Mutations in a minibinder against prostate and testis expressed protein 4

The target is prostate and testis expressed protein 4 from Hystricomorpha, possibly a single domain of it: MGVLAQVRHKQGLDKKGSEKIHTSEHPVKKMYTLLLLSFSLLGLREVRSLRCNTCIYSQQSRCMQGEGFCLAKNDEACATIYYYKSNEHLYSTHMCKYRCKEEHGRRGDLMRVTMCCYKNLCNIA

The starting binder has 63 residues: NPNLEKLIEAQQFYTIYEKLLQKLQRRAEQGEDDEFMQKFIARVKAAMEAIQAEIDELEELLQ

Folding the sequences together gives this model.
């Protein structure tokens, strides 16, 4: 009755598997761990490009010439430089600007204000 | 008088920043009112405060 019920079967029970089967604990686990870390670093490097408006000059909130955009490099911001004469706005320029600093100053009869911003297309006319 | 020239220039920049502030405030009223815009407005206001302090100092020197 029960004698044959339990076929001890020889299903590959050469369980010296400790020796034949790479447990994959040493080299393969390290490789997967390194690959996962590498992919995580690549994901962290996923580009968050800052896109800025470009314009050779703008007046009355319109780009009059050279409308476009640029991708800000490291240490660049979106910038607008406003030019005034006699308290009247003459024109502005828009660009990606290396080490942009918010500042103002006079140059002859022109007064200049530089503004920096760090959001996509934030330097609008 | 060089202090008078500096005072006039400071008053001109105050007016320029005031016009810029009004433009930004209008954009905020029209829907661009987020944390970025509020920080931007705050920086413009801080610049105006610094210019006002310069104006006050120059006016005292010119007495």
């Amino acid at each position: 009755m029960g004698v044959l019920a339990q076929v001890r079967h020889k299903q590959g029970l050469d369980k010296k598997g400790s020796e034949k089967i790479h447990t994959s604990e040493h080299p393969v686990k390290k490789m997967y761990t390194l690959l996962l870390l590498s992919f995580s670093l690549l994901g962290l490097r996923e580009v968050r490009s800052l896109r800025c408006n470009t314009c050779i000059y703008s007046q009355q909130s319109r780009c009059m010439q050279g409308e476009g955009f640029c991708l800000a490099k490291n240490d660049e911001a979106c910038a607008t430089i406003y030019y005034y004469k006699s308290n009247e706005h003459l024109y502005s320029t828009h660009m990606c600007k290396y080490r942009c600093k918010e500042e103002h100053g006079r140059r002859g009869d022109l007064m200049r204000v530089t503004m920096c911003c760090y959001k996509n297309l934030c330097n609008i006319a | 008088n060089p202090n008078l020239e500096k005072l006039i220039e400071a008053q001109q920049f105050y007016t320029i920043y005031e016009k810029l502030l009004q433009k930004l405030q209008r954009r905020a009223e029209q829907g661009e009112d987020d944390e970025f815009m509020q920080k931007f407005i705050a920086r413009v206001k801080a610049a105006m405060e610094a210019i006002q302090a310069e104006i006050d100092e120059l006016e005292e020197l010119l007495q």

The site is a set of target strands and neighbouring loops. Binder helix 1 runs along target Y82, Y84, N87, H104 to R106, M111, V113 and I124. Helix 2 and the loop before it meet target E102, H104 and the stretch from M115 to C122. All structures and changes in binding described here are computed, and none is measured. Every mutation is in the binder, and each mutant is compared with the baseline, the best design up to that point.

The first mutant combines Q12E and R43A. In helix 1, Q12 lies against target N87 and M111. In helix 2, R43 forms a salt bridge with target E102 and hydrogen-bonds to the backbone of C116. The pair is predicted to be strongly deleterious, and the binder cannot be placed reliably. Alanine can make neither of arginine's polar interactions, a plausible cause, although this mutant does not separate the two mutations.

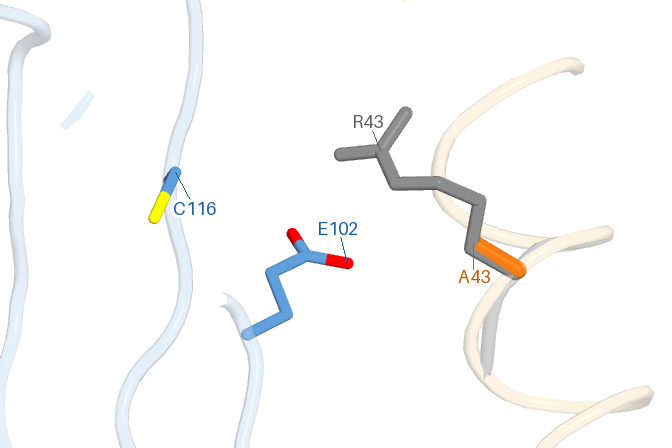
R43A near target E102 and C116, with the mutant laid onto the earlier design's pose, the old side chain gray, the new one orange and target residues blue. Here and below, any dashes link polar atoms that lie close in one sampled model; the text goes by what most predictions agree on, which may be fewer bonds.

F36R and I51L both alter helix 2, where F36 rests on target C117, K119 and C122, and I51 on H104. The modelled interface deteriorates sharply. R36 reaches target Y118 and bonds to its backbone, but also approaches target R48, whose like charge may repel it. L51 has no steady partner, and binder R43 loses its bond to C116 and its packing against E102.

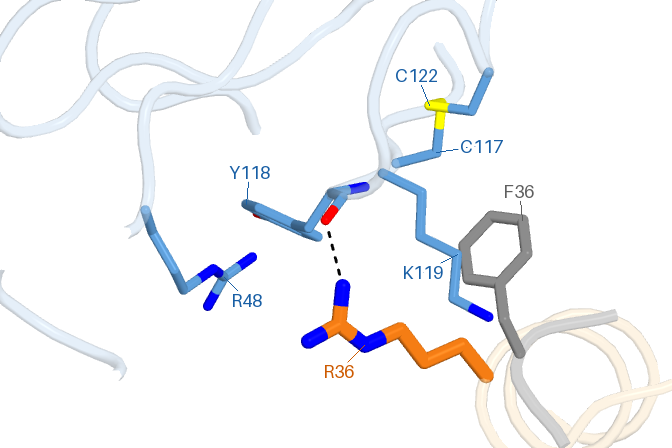
F36R with target R48, C117, Y118, K119 and C122.

R43L, on its own, replaces the arginine that links target E102 and C116. The predicted loss is large, and no dependable binding arrangement emerges. Leucine retains some hydrocarbon bulk, so the result suggests that this spot needs the charge, hydrogen bonding or reach of arginine.

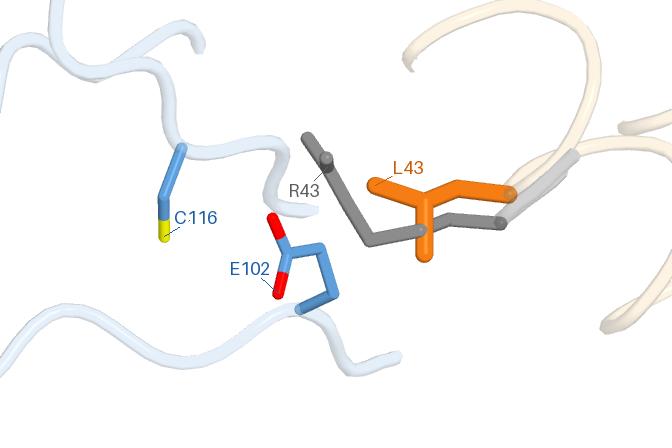
R43L with target E102 and C116.

I16L changes a helix 1 residue seated against target Y84 and M111. The modelled interaction gets much weaker. L16 keeps both partners and adds N87, so the contacts do not explain the result. Moving the side-chain branch one carbon outward may spoil a close fit.

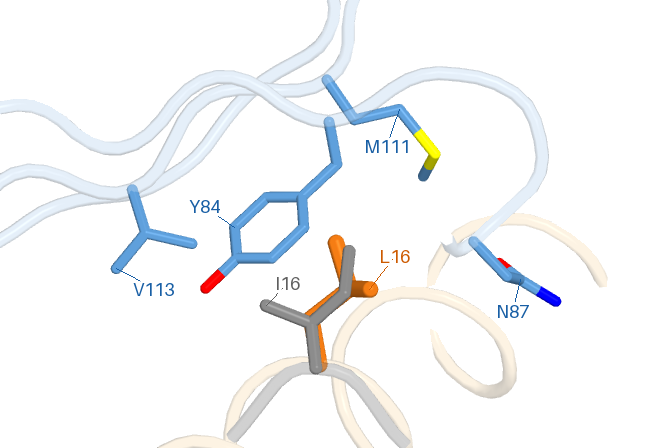
I16L with target Y84, N87, M111 and V113.

Y17L is paired with F36H. In helix 1, Y17 hydrogen-bonds to target H104 and lies against both H104 and V113, while F36 covers C117, K119 and C122. The result is a large predicted loss, with the binder's position left uncertain. Leucine lacks tyrosine's ring and hydroxyl, and histidine is more polar than phenylalanine, so either mutation could contribute.

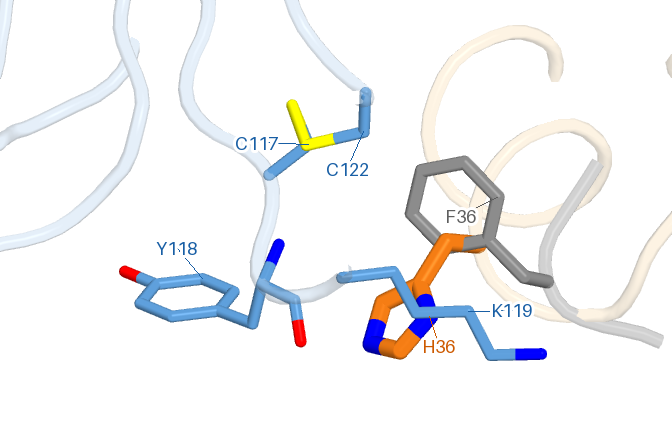
F36H with target C117, Y118, K119 and C122.

T15S and K19Q sit one turn apart in helix 1. T15 has no consistent target contact, and K19 hydrogen-bonds to the backbone of target N87. The modelled interface improves, and both mutations enter the baseline. S15 grazes N87, and Q19 preserves the backbone bond. A neutral amide may suit this loop because it costs less to strip of water than a charged lysine.

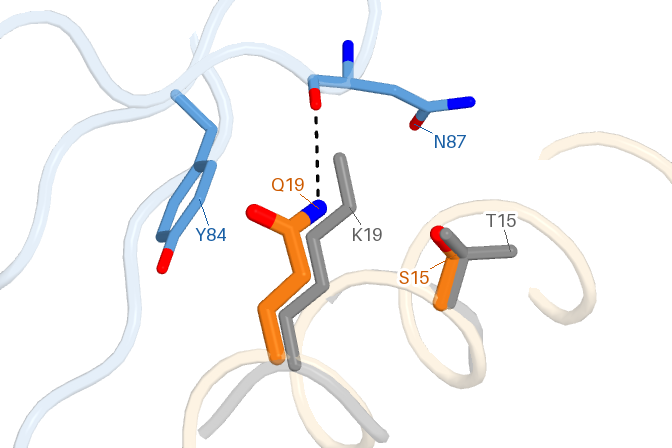
K19Q and T15S with target Y84 and N87.

The next mutant carries I16M, at the contact with target Y84 and M111, and F40Y, at a helix 2 residue resting on M115. It is predicted to be deleterious. The old partners remain, the M16 backbone bonds to Y84, Y40 bonds to Y82, and binder V44 reaches M115. However, binder E9 loses its packing against R106, as does F13 against V113. The new hydrogen bonds may come at the expense of fit along helix 1.

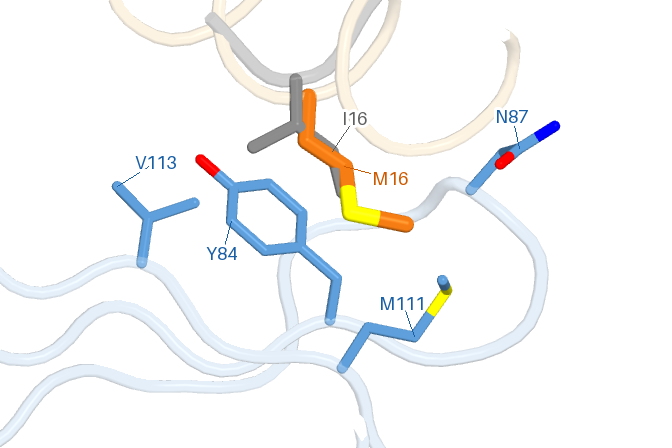
I16M with target Y84, N87, M111 and V113.

R27H and R43N replace two arginines: R27 in helix 1 touches target I124, and R43 holds E102 and C116. The modelled interaction weakens greatly. H27 still touches I124, and N43 hydrogen-bonds to E102, but the salt bridge and the bond to C116 are gone. Together with the earlier mutants at position 43, this suggests that a short, neutral side chain cannot stand in for arginine.

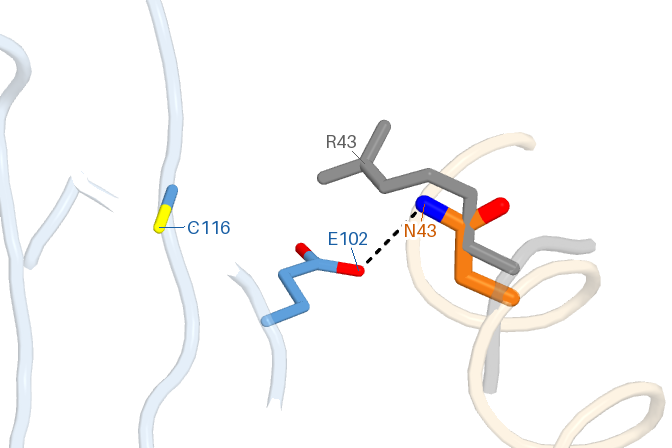
R43N with target E102 and C116.

L24F enlarges a helix 1 residue that has no regular contact with the target. The mutation is predicted to be beneficial and joins the baseline. F24 only brushes target Y82, and binder E9 packs less against R106. The ring may fill space at the edge of the interface or brace the binder's helices, but so light a contact leaves the reason unclear.

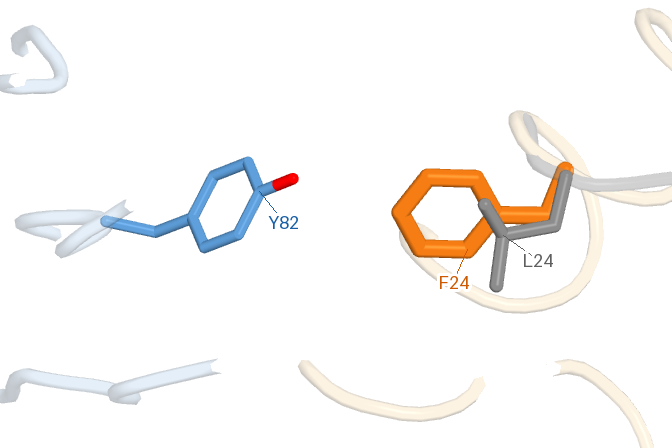
L24F with target Y82.

F36E puts an acid in place of the ring lying on target C117, K119 and C122. The prediction is neutral, and the baseline stays as it is. E36 keeps K119 and C122, while binder F24 picks up I124. A negative charge near K119 may make up for the lost ring, although no salt bridge appears.

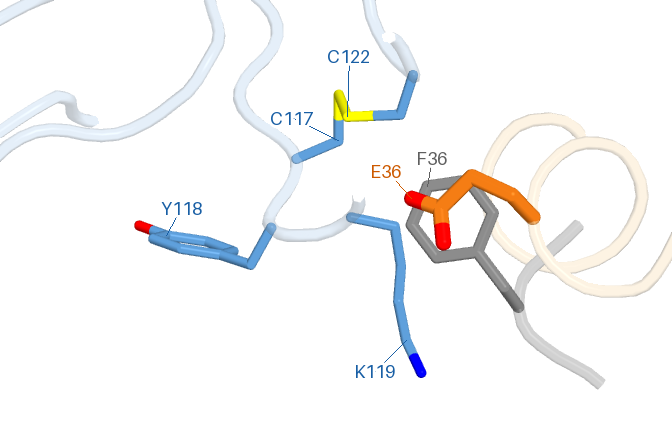
F36E with target C117, Y118, K119 and C122.

S15T restores the original threonine where serine makes a marginal contact with target N87. The modelled interaction is essentially unchanged, and S15 stays. T15 sits more fully against N87 to no evident benefit, which points to K19Q as the likelier source of the earlier gain.

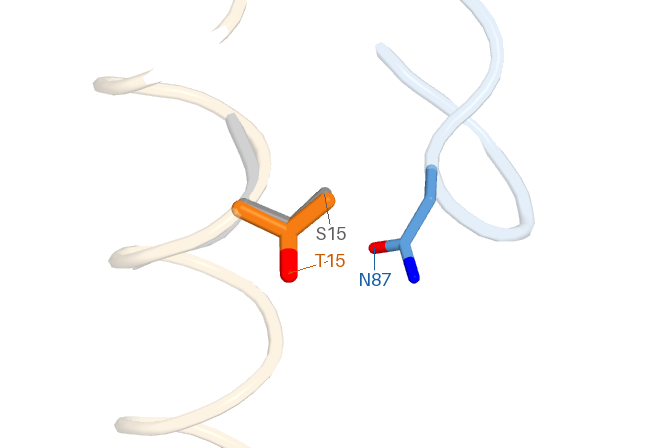
S15T with target N87.

F36E returns alongside F40L, replacing the helix 2 rings that cover target C117, K119 and C122, and M115, respectively. The modelled interaction gets stronger, and both mutations are carried forward. E36 lies against C117, Y118 and K119 and bonds to the Y118 backbone, while L40 keeps M115. Binder R27 gains a bond to the C122 backbone, and binder D34 moves against K119. Since F36E alone is neutral, F40L appears to matter, by itself or in combination. The smaller leucine may let this end of the binder settle closer.

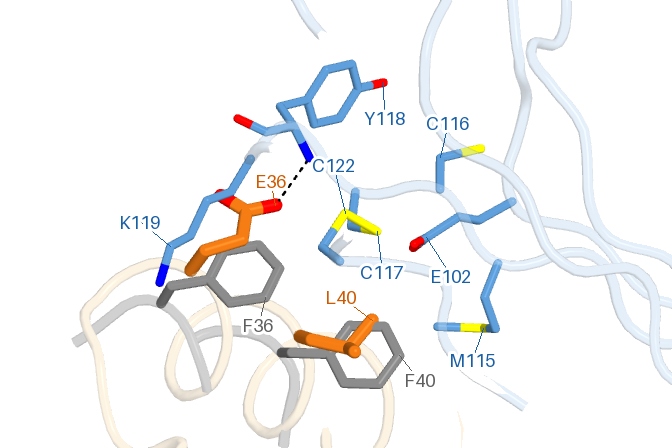
F36E and F40L with target E102, M115, C116, C117, Y118, K119 and C122.

F13L and L20M both lie in helix 1. F13 spans target H104, G105, M111 and V113, and L20 touches Y82 and V113. The modelled interface deteriorates. M20 adds M115 and binder E9 reaches M111, but L13 retains only H104 and M111. Binder Q12, L40 and I51 also lose their contacts with M111, M115 and H104, respectively. A flat ring probably covers the strand surface around G105 better than leucine, though L20M may share responsibility.

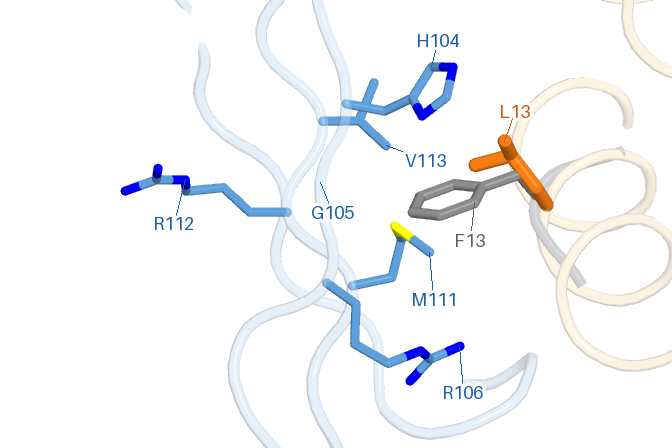
F13L with target H104, G105, R106, M111, R112 and V113.

Y17S shortens the residue lying on target H104 and V113, and D34I replaces the loop residue that forms a salt bridge with K119. Together they are predicted to be highly deleterious. S17 still hydrogen-bonds to H104 but loses the packing, and I34 finds no lasting partner. Nearby contacts shift, with binder E36 losing its Y118 bond and R27 switching from C122 to A125. The loss of either the ring or the charge pair could be responsible.

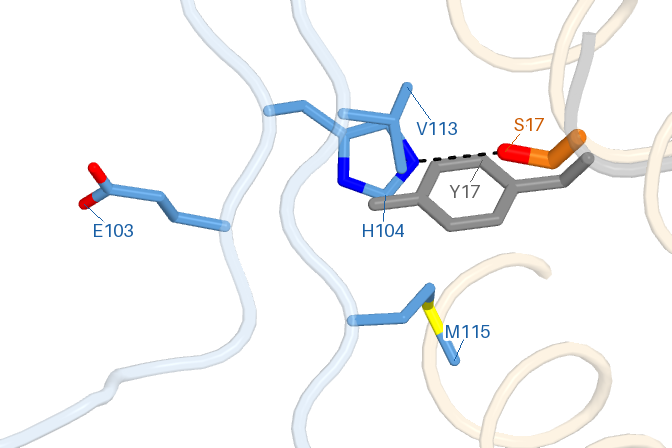
Y17S with target E103, H104, V113 and M115.

E36D trims one carbon from the acid that touches target C117, Y118 and K119 and bonds to the Y118 backbone. There is no clear predicted gain or loss, so E36 remains. D36 touches only K119, and binder L40 leaves M115. The extra contacts of glutamate therefore seem to contribute little.

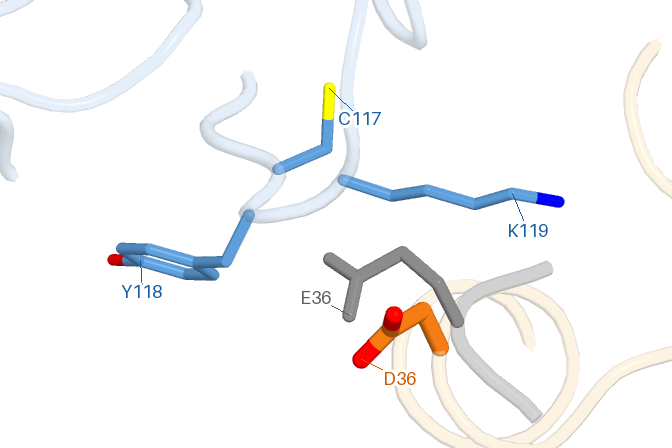
E36D with target C117, Y118 and K119.

E9R reverses the charge of the helix 1 residue that forms a salt bridge with target R106. It is predicted to be neutral and is not adopted. R9 sits near the like charge of R106 without apparent cost, perhaps because water screens charges at this end of the interface.

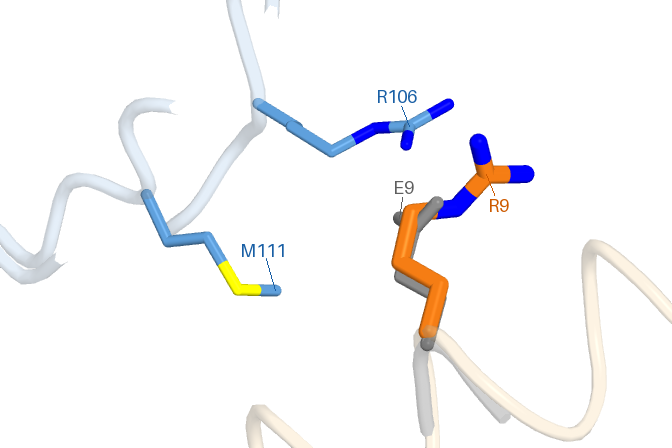
E9R with target R106 and M111.

D34Y replaces the loop aspartate paired with target K119. The modelled interface holds about level, and the baseline keeps D34. Y34 makes no persistent contact, but binder F24 settles against Y82 and M115, and R27 moves its backbone bond from C122 to I124. The salt bridge appears dispensable or readily compensated, making Y17S the likelier cause of the loss seen with D34I.

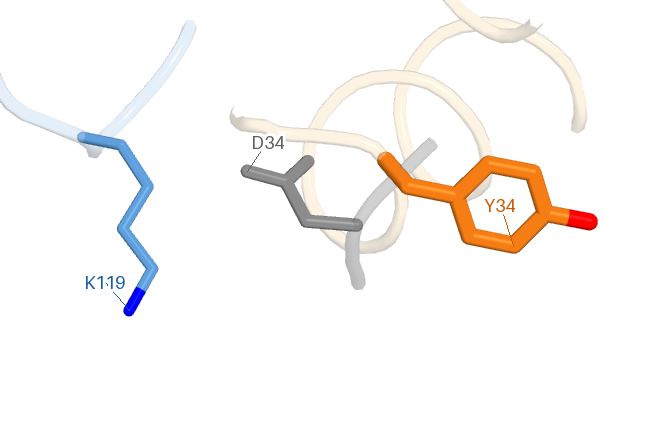
D34Y with target K119.

R27E is combined with I51L. R27 touches target I124 and bonds to the C122 backbone, and I51 touches H104. The modelled interaction gets neither stronger nor weaker, and neither mutation is kept. E27 and L51 preserve the packing, while the C122 bond and a bond from binder K23 to target S61 disappear. This tolerance suggests that F36R and R43N drive the earlier losses involving these positions, although the baseline has since changed.

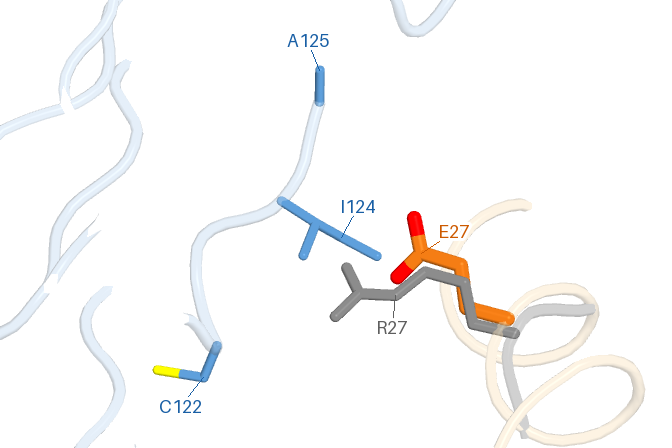
R27E with target C122, I124 and A125.

Q12E, now alone, acidifies the residue beside target N87 and M111. The predicted effect is neutral, and Q12 stays. E12 keeps M111 and gives up N87, apparently a minor contact. This supports R43A as the main cause of the first mutant's loss, again on a different baseline.

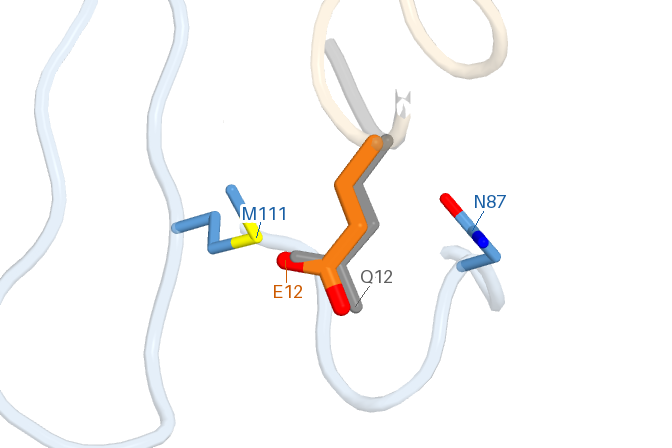
Q12E with target N87 and M111.

The best design overall carries T15S, K19Q, L24F, F36E and F40L. Its interface is modelled with confidence, and it shows a large predicted gain over the start.

Its sequence is: NPNLEKLIEAQQFYSIYEQLLQKFQRRAEQGEDDEEMQKLIARVKAAMEAIQAEIDELEELLQ

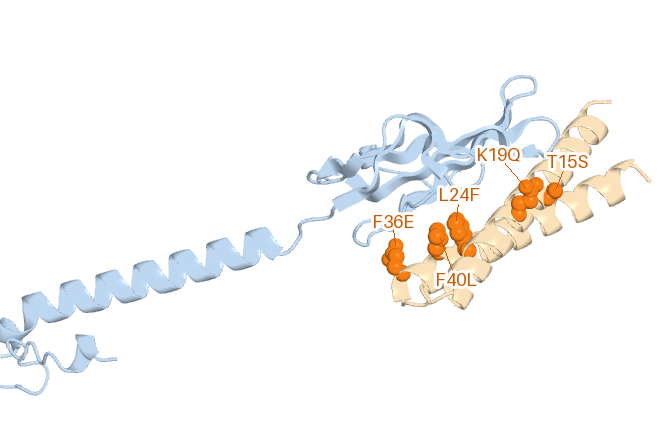
The whole final complex, with the target pale blue, the binder pale orange and the side chains that differ from the start as orange spheres.

The predictions favor a binder that keeps R43 to bridge target E102 and the C116 backbone, along with a close-fitting nonpolar face on helix 1. That face uses I16 against target Y84 and M111, and aromatic rings at 13 and 17 over H104 and V113, although those rings are only ever replaced alongside other mutations. Around this core, the models prefer glutamine at 19 for the N87 backbone, phenylalanine at 24 near Y82, and leucine at 40 on M115, accompanied by an acid at 36 beside K119.

Binder positions 9, 12, 15, 27, 34 and 51 appear more tolerant, and the salt bridges to target R106 and K119 seem to matter far less than the one to E102. The predictions argue against shorter, uncharged residues at 43, leucine at 16, smaller side chains at 13 and 17, and probably a positive charge at 36 near target R48.